User: The target is a bacterial cupin domain-containing protein: MQYLNQAKSMIRKRPVPGLEGTMIHGESMTVASWTFVAGTALPEHSHPHEQIALVVEGELELTIGGDLHVLRSGDAAVIPGGTPHSARAVTICRVMDTFHPVREDFR

My starting binder is a nanobody: QVQLQESGGGLVQAGGSLRLSCAASGRNFEIAIMGWFRQAPGKEREFVAAVFWEDGEAYNADSVKGRFTISRDNAKNTVSLQMNSLKPEDTAVYYCAALVQSTVTGRWKLYWGQGTQVTVSS

Where does it sit?

Model: On a patch of strands and loops, where the target's hydrophobic V37, V56 and I92 lie among its charged R12, R14, E20, E57 and R94. Numbering runs sequentially along each chain, without an antibody scheme. All structures and binding effects here are computed predictions, not experimental findings. Each trial is compared with the parent sequence, meaning the best design so far.

User: I'm worried I33P/D55H/Y59R might wreck binding. Should I be?

Model: Yes, binding is predicted to worsen. Binder I33 touches target T35, V37 and I92, D55 pairs with target R14, and Y59 covers target P17, G18 and V37. The variant cannot be placed reliably, and no single mutation can be blamed.

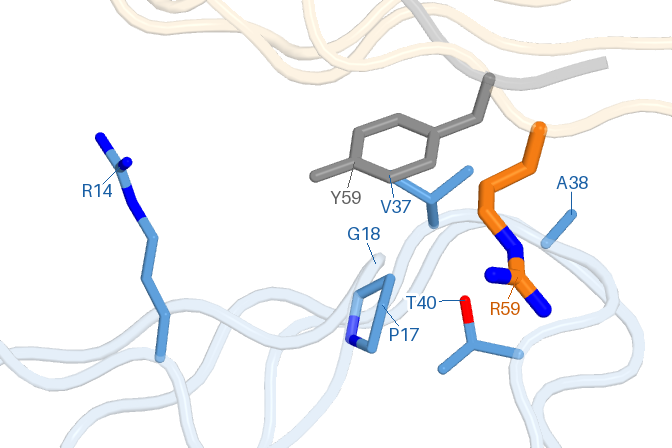
Y59R near target R14, P17, G18 and V37, with the old side chain gray, the new one orange and the target blue. Here and below, any dashes link polar atoms that lie close in one sampled model; the discussion ignores those that don't recur across predictions.

User: Would L110M bind more weakly than the parent sequence, or more strongly?

Model: More weakly, the prediction says. In CDR3, L110 rests against target E57 and I92, and its backbone hydrogen-bonds to that glutamate. Flexible methionine may fit there less snugly.

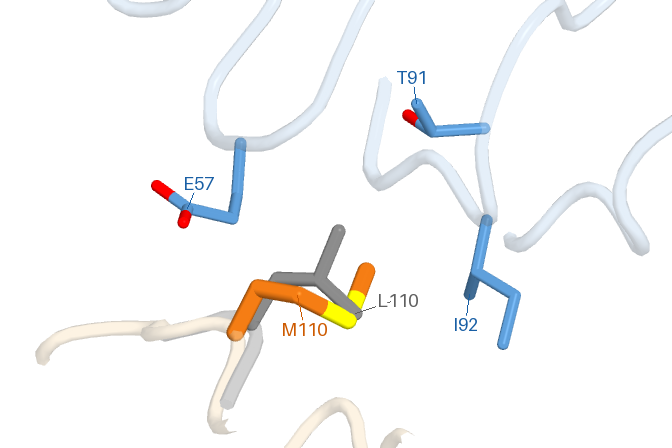
L110M beside target E57, T91 and I92.

User: What's the likely effect of D55G?

Model: A predicted gain in binding, so it joins the parent sequence. This CDR2 position gives up its salt bridge to target R14, and glycine makes no stable contact. However, binder E54 no longer sits close to target E20, so a more flexible loop may relieve repulsion between them.

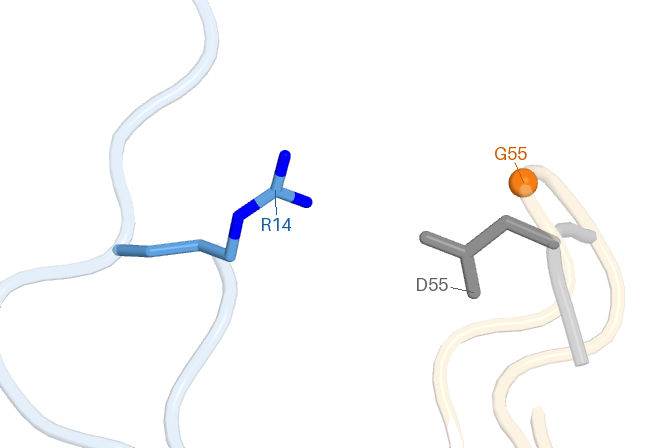
D55G beside target R14.

User: Does W108Q weaken the interaction?

Model: Yes, the modelled interaction weakens greatly. In CDR3, W108 lies against target V56 and R94, and glutamine probably cannot replace that broad ring surface.

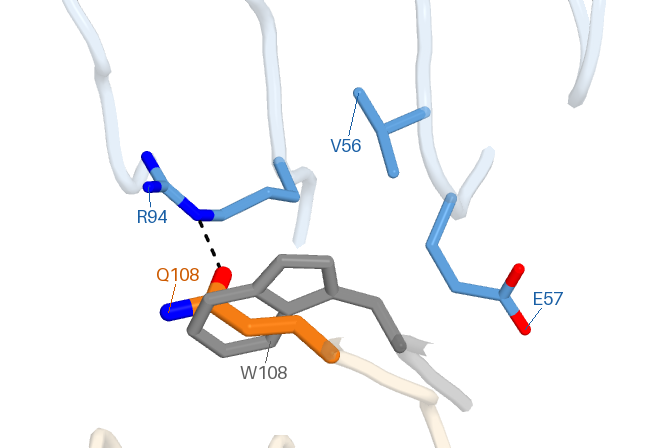
W108Q beside target V56, E57 and R94.

User: Does F52E/Y59F/L99F weaken or strengthen the binder's grip?

Model: It sharply weakens the predicted grip. Binder F52 contacts target G18, E20, T35 and V37, Y59 hydrogen-bonds to the target's G18 backbone, and L99 touches target E57 and I92. A negative charge near E20, a missing hydroxyl or extra bulk could each contribute.

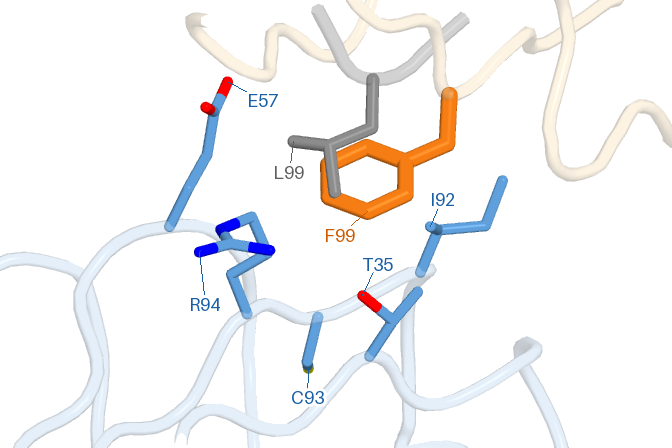
L99F among target T35, E57, I92 and R94.

User: Is binding preserved, improved or reduced following L99W?

Model: Greatly reduced, by prediction. Leucine fits against target E57 and I92, where the much larger tryptophan probably lacks room.

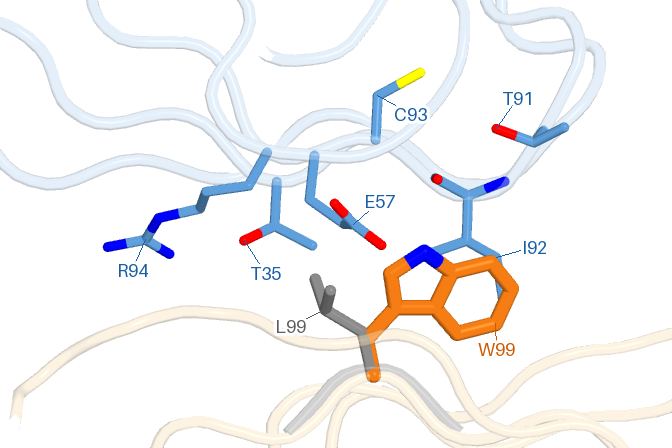
L99W overlaid on the parent's pose, near target T35, E57, I92 and R94.

User: Should I worry that Y59A/K109I/L110F might wreck binding?

Model: Yes, binding is predicted to worsen severely. Alanine removes the ring and hydroxyl that meet the target's P17 and G18, while phenylalanine may crowd target E57 and I92. Binder K109 only grazes target E57, but the three effects cannot be separated.

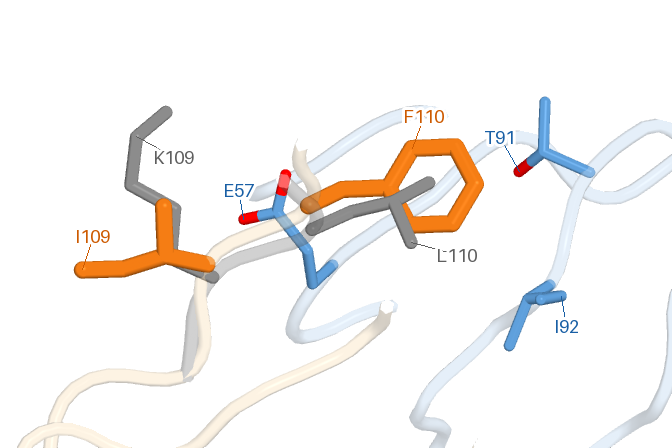
L110F and K109I near target E57, T91 and I92.

User: Would I33M/Y59F/L99N be a weaker or stronger binder than the parent sequence?

Model: Much weaker, according to the model. It replaces two branched hydrophobic side chains touching target I92 and removes the tyrosine hydroxyl near target G18. Any of these might matter, since the new contacts are uncertain.

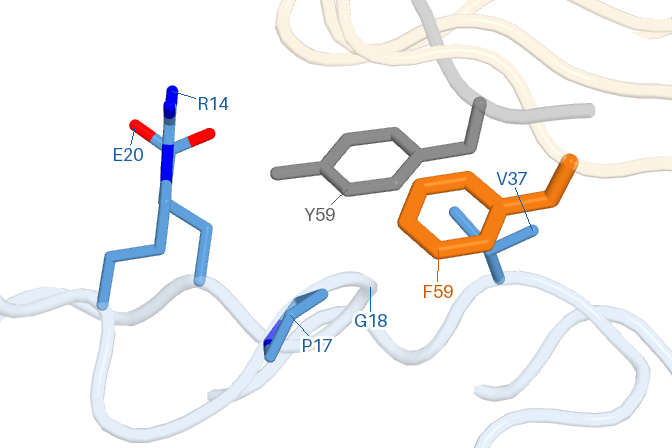
Y59F near target R14, P17, G18 and V37.

User: What should I expect from I33F/E54D/E57Y?

Model: A large predicted loss in binding. Binder E54 and E57 form salt bridges with target R12 and R14, respectively. Aspartate shortens the first side chain and tyrosine removes the second's charge, while phenylalanine may overfill the space by target V37.

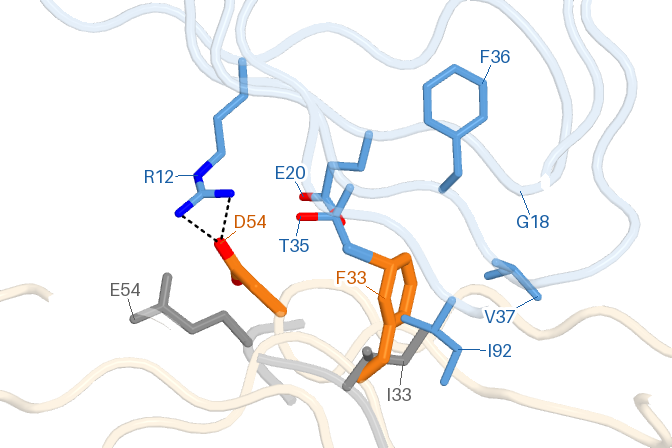
I33F and E54D with target R12, E20, T35, V37 and I92.

User: Does F52W weaken the interaction?

Model: Yes, it is predicted to weaken considerably. Binder F52 nestles among target G18, E20, T35 and V37. Tryptophan is still aromatic, so its size or shape is the likely problem.

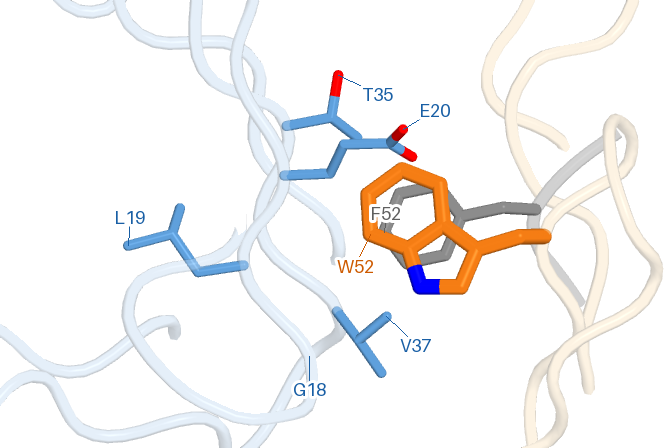
F52W among target G18, E20, T35 and V37.

User: Does I33W/F52R/W108D loosen or tighten the grip?

Model: It loosens the modelled grip drastically. Binder I33 and F52 share target T35 and V37, while W108 covers target V56 and R94. Enlarging the first and charging the other two probably disrupts this packing.

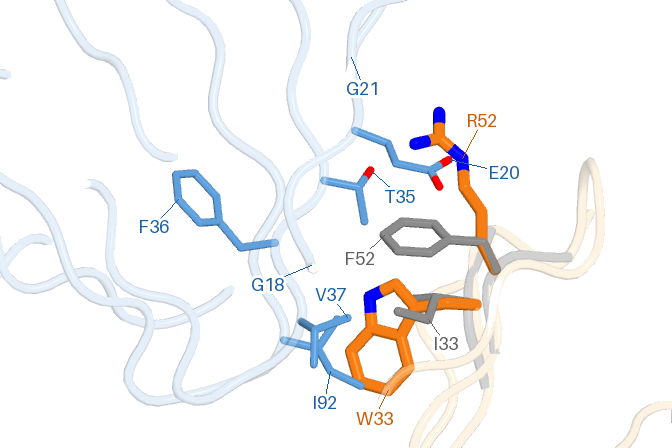
F52R and I33W overlaid on the parent's pose, near target E20, T35, V37 and I92.

User: Does A97Y leave binding preserved, improved or reduced?

Model: Predicted binding is heavily reduced. Binder A97 only brushes target I92, but a light contact need not mean spare room, and tyrosine may simply not fit.

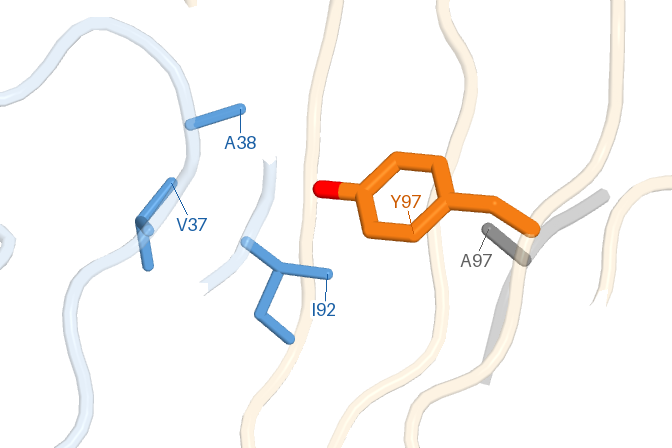
A97Y near target V37, A38 and I92.

User: I'm worried about F52W/E54D/V100A. Should I be?

Model: Yes, binding is expected to fall steeply. F52W does that alone, so it may suffice here. E54D could also strain the salt bridge to target R12, while binder V100 has no lasting target contact.

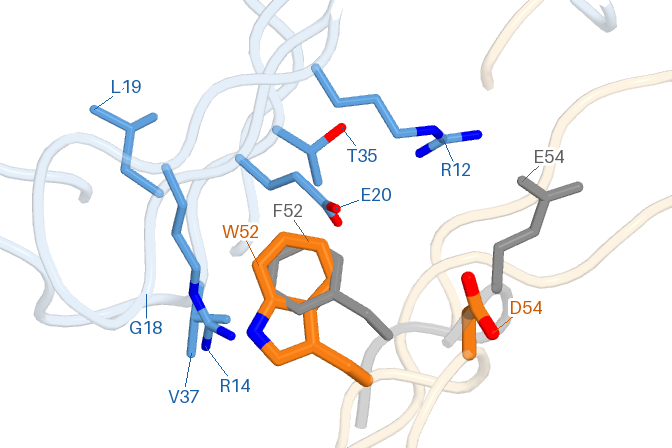
F52W and E54D with target R12, R14, E20, T35 and V37.

User: Would I33L/A50G/L110N bind more weakly or more strongly?

Model: More strongly, by prediction, and all three carry forward. Binder L33 retains the contacts with target T35, V37 and I92, while G50 loses alanine's contact with V37. Binder N110 keeps the backbone hydrogen bond to target E57 and trades packing against target I92 for a hydrogen bond to its backbone. That bond is a plausible contributor, though its effect is not isolated.

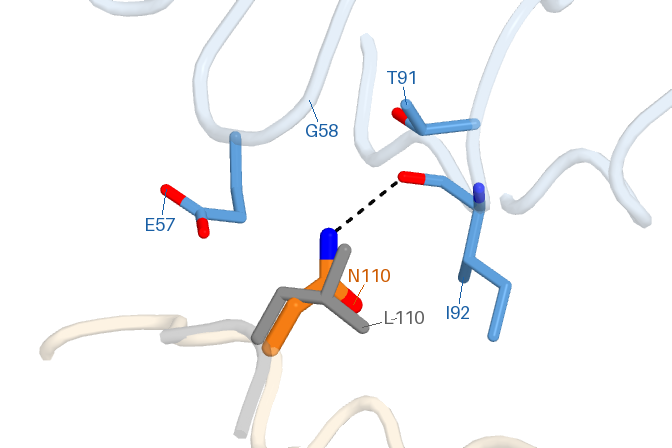
L110N beside target E57, G58, T91 and I92.

User: What's the likely effect of E54I/G55F/Y59E?

Model: A gain in predicted binding, making this the parent sequence. Binder E54 hardly reaches target R12 by now, and G55 has no steady partner. Their replacements, I54 and F55, touch target A7 and R12, respectively. Binder E59 keeps tyrosine's contacts with target P17 and G18, including the hydrogen bond, and adds a salt bridge to target R14.

Elsewhere, binder E57 gains a salt bridge to target R12 and L99 reaches target R94, while framework F47 leaves target A38. An acid and a ring plausibly suit these arginines, which offer both positive charge and flat surfaces.

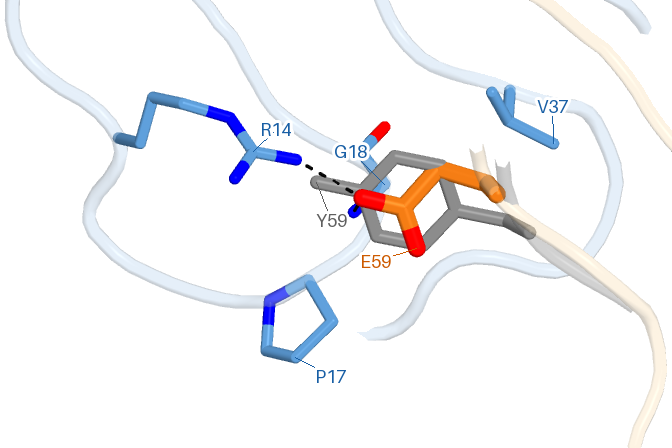
Y59E beside target R14, P17, G18 and V37.

User: Does F52L/E57D/E59D weaken the interaction?

Model: Yes, the computed interaction is far weaker. Binder F52 touches target G18, L19, E20, T35 and V37. Both binder glutamates pair with target R14, and E57 also with target R12. All three replacements are smaller and might fall short of their partners.

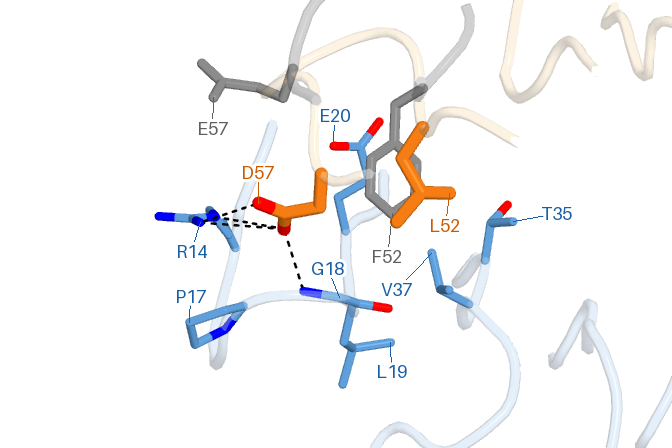
F52L and E57D with target R14, G18, E20, T35 and V37.

User: Does F52L alone weaken or strengthen the grip?

Model: It strengthens the predicted grip and is kept. Leucine loses target L19 but holds G18, E20, T35 and V37. Binder W53 and I54 gain backbone hydrogen bonds to target E20, and I54 meets target R12, although binder E57 loses its salt bridge there. The smaller side chain may let CDR2 settle closer. This also points to one or both aspartates as the previous trial's problem.

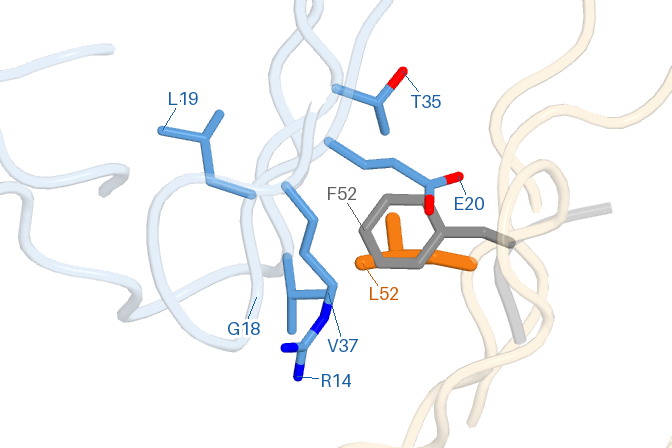
F52L among target G18, L19, E20, T35 and V37.

User: Is binding preserved, improved or reduced following L52S/W108E/K109R?

Model: Sharply reduced in the prediction. Serine offers less surface than leucine to target T35 and V37, and glutamate removes the ring against target V56 and R94. Binder K109 only skims target E57, so lost packing is the likelier explanation.

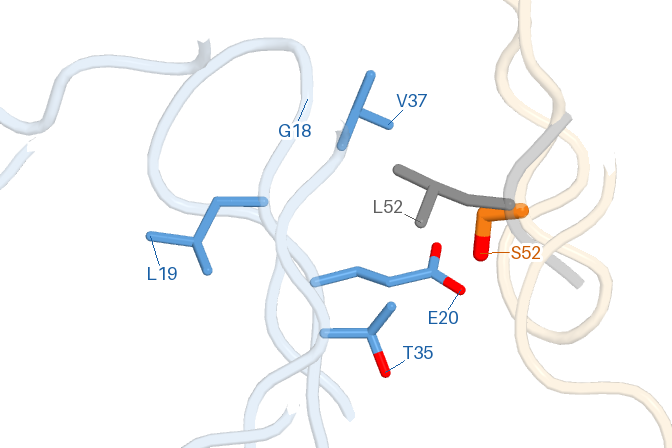
L52S overlaid on the parent's pose, near target G18, E20, T35 and V37.

User: Which design comes out best?

Model: The one carrying I33L/A50G/F52L/E54I/D55F/Y59E/L110N, which is predicted to bind far better than the start, with a confidently modelled interface.

Its sequence is: QVQLQESGGGLVQAGGSLRLSCAASGRNFEIALMGWFRQAPGKEREFVAGVLWIFGEAENADSVKGRFTISRDNAKNTVSLQMNSLKPEDTAVYYCAALVQSTVTGRWKNYWGQGTQVTVSS

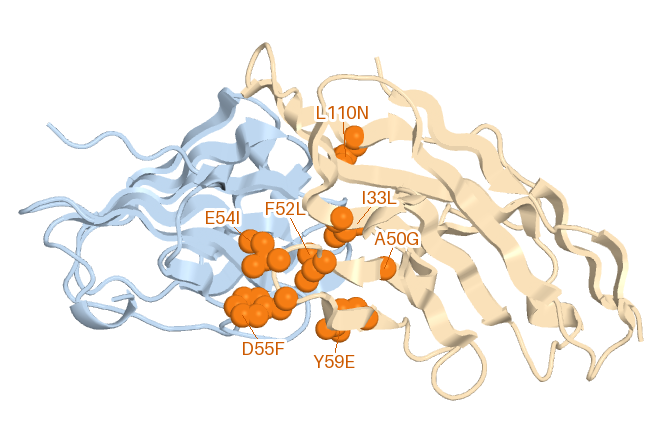
The final complex, with the target pale blue, the binder pale orange and side chains that differ from the start as orange spheres.

User: What does this target want from a binder?

Model: The predictions favor medium-sized hydrophobic side chains over target T35, V37 and I92: leucines at binder 33, 52 and 99, supported by framework F37 and F47. They also favor keeping binder A97 small and W108 against target V56 and R94.

Around that core, they favor hydrogen bonds from the CDR2 backbone to target E20, from binder E59 to target G18, and from binder N110 to target E57 and I92. Binder I54, F55 and E57 cover the target's R12 to R14 stretch, though the final model retains no salt bridge there. Several of these residues arrive together, so their individual worth is uncertain.

The predictions disfavor tryptophan at binder 52 or 99, tyrosine at 97, methionine at 110 and loss of the ring at 108. On evidence from combined mutations only, they also discourage aromatics at 33 and shortening both glutamates at 57 and 59.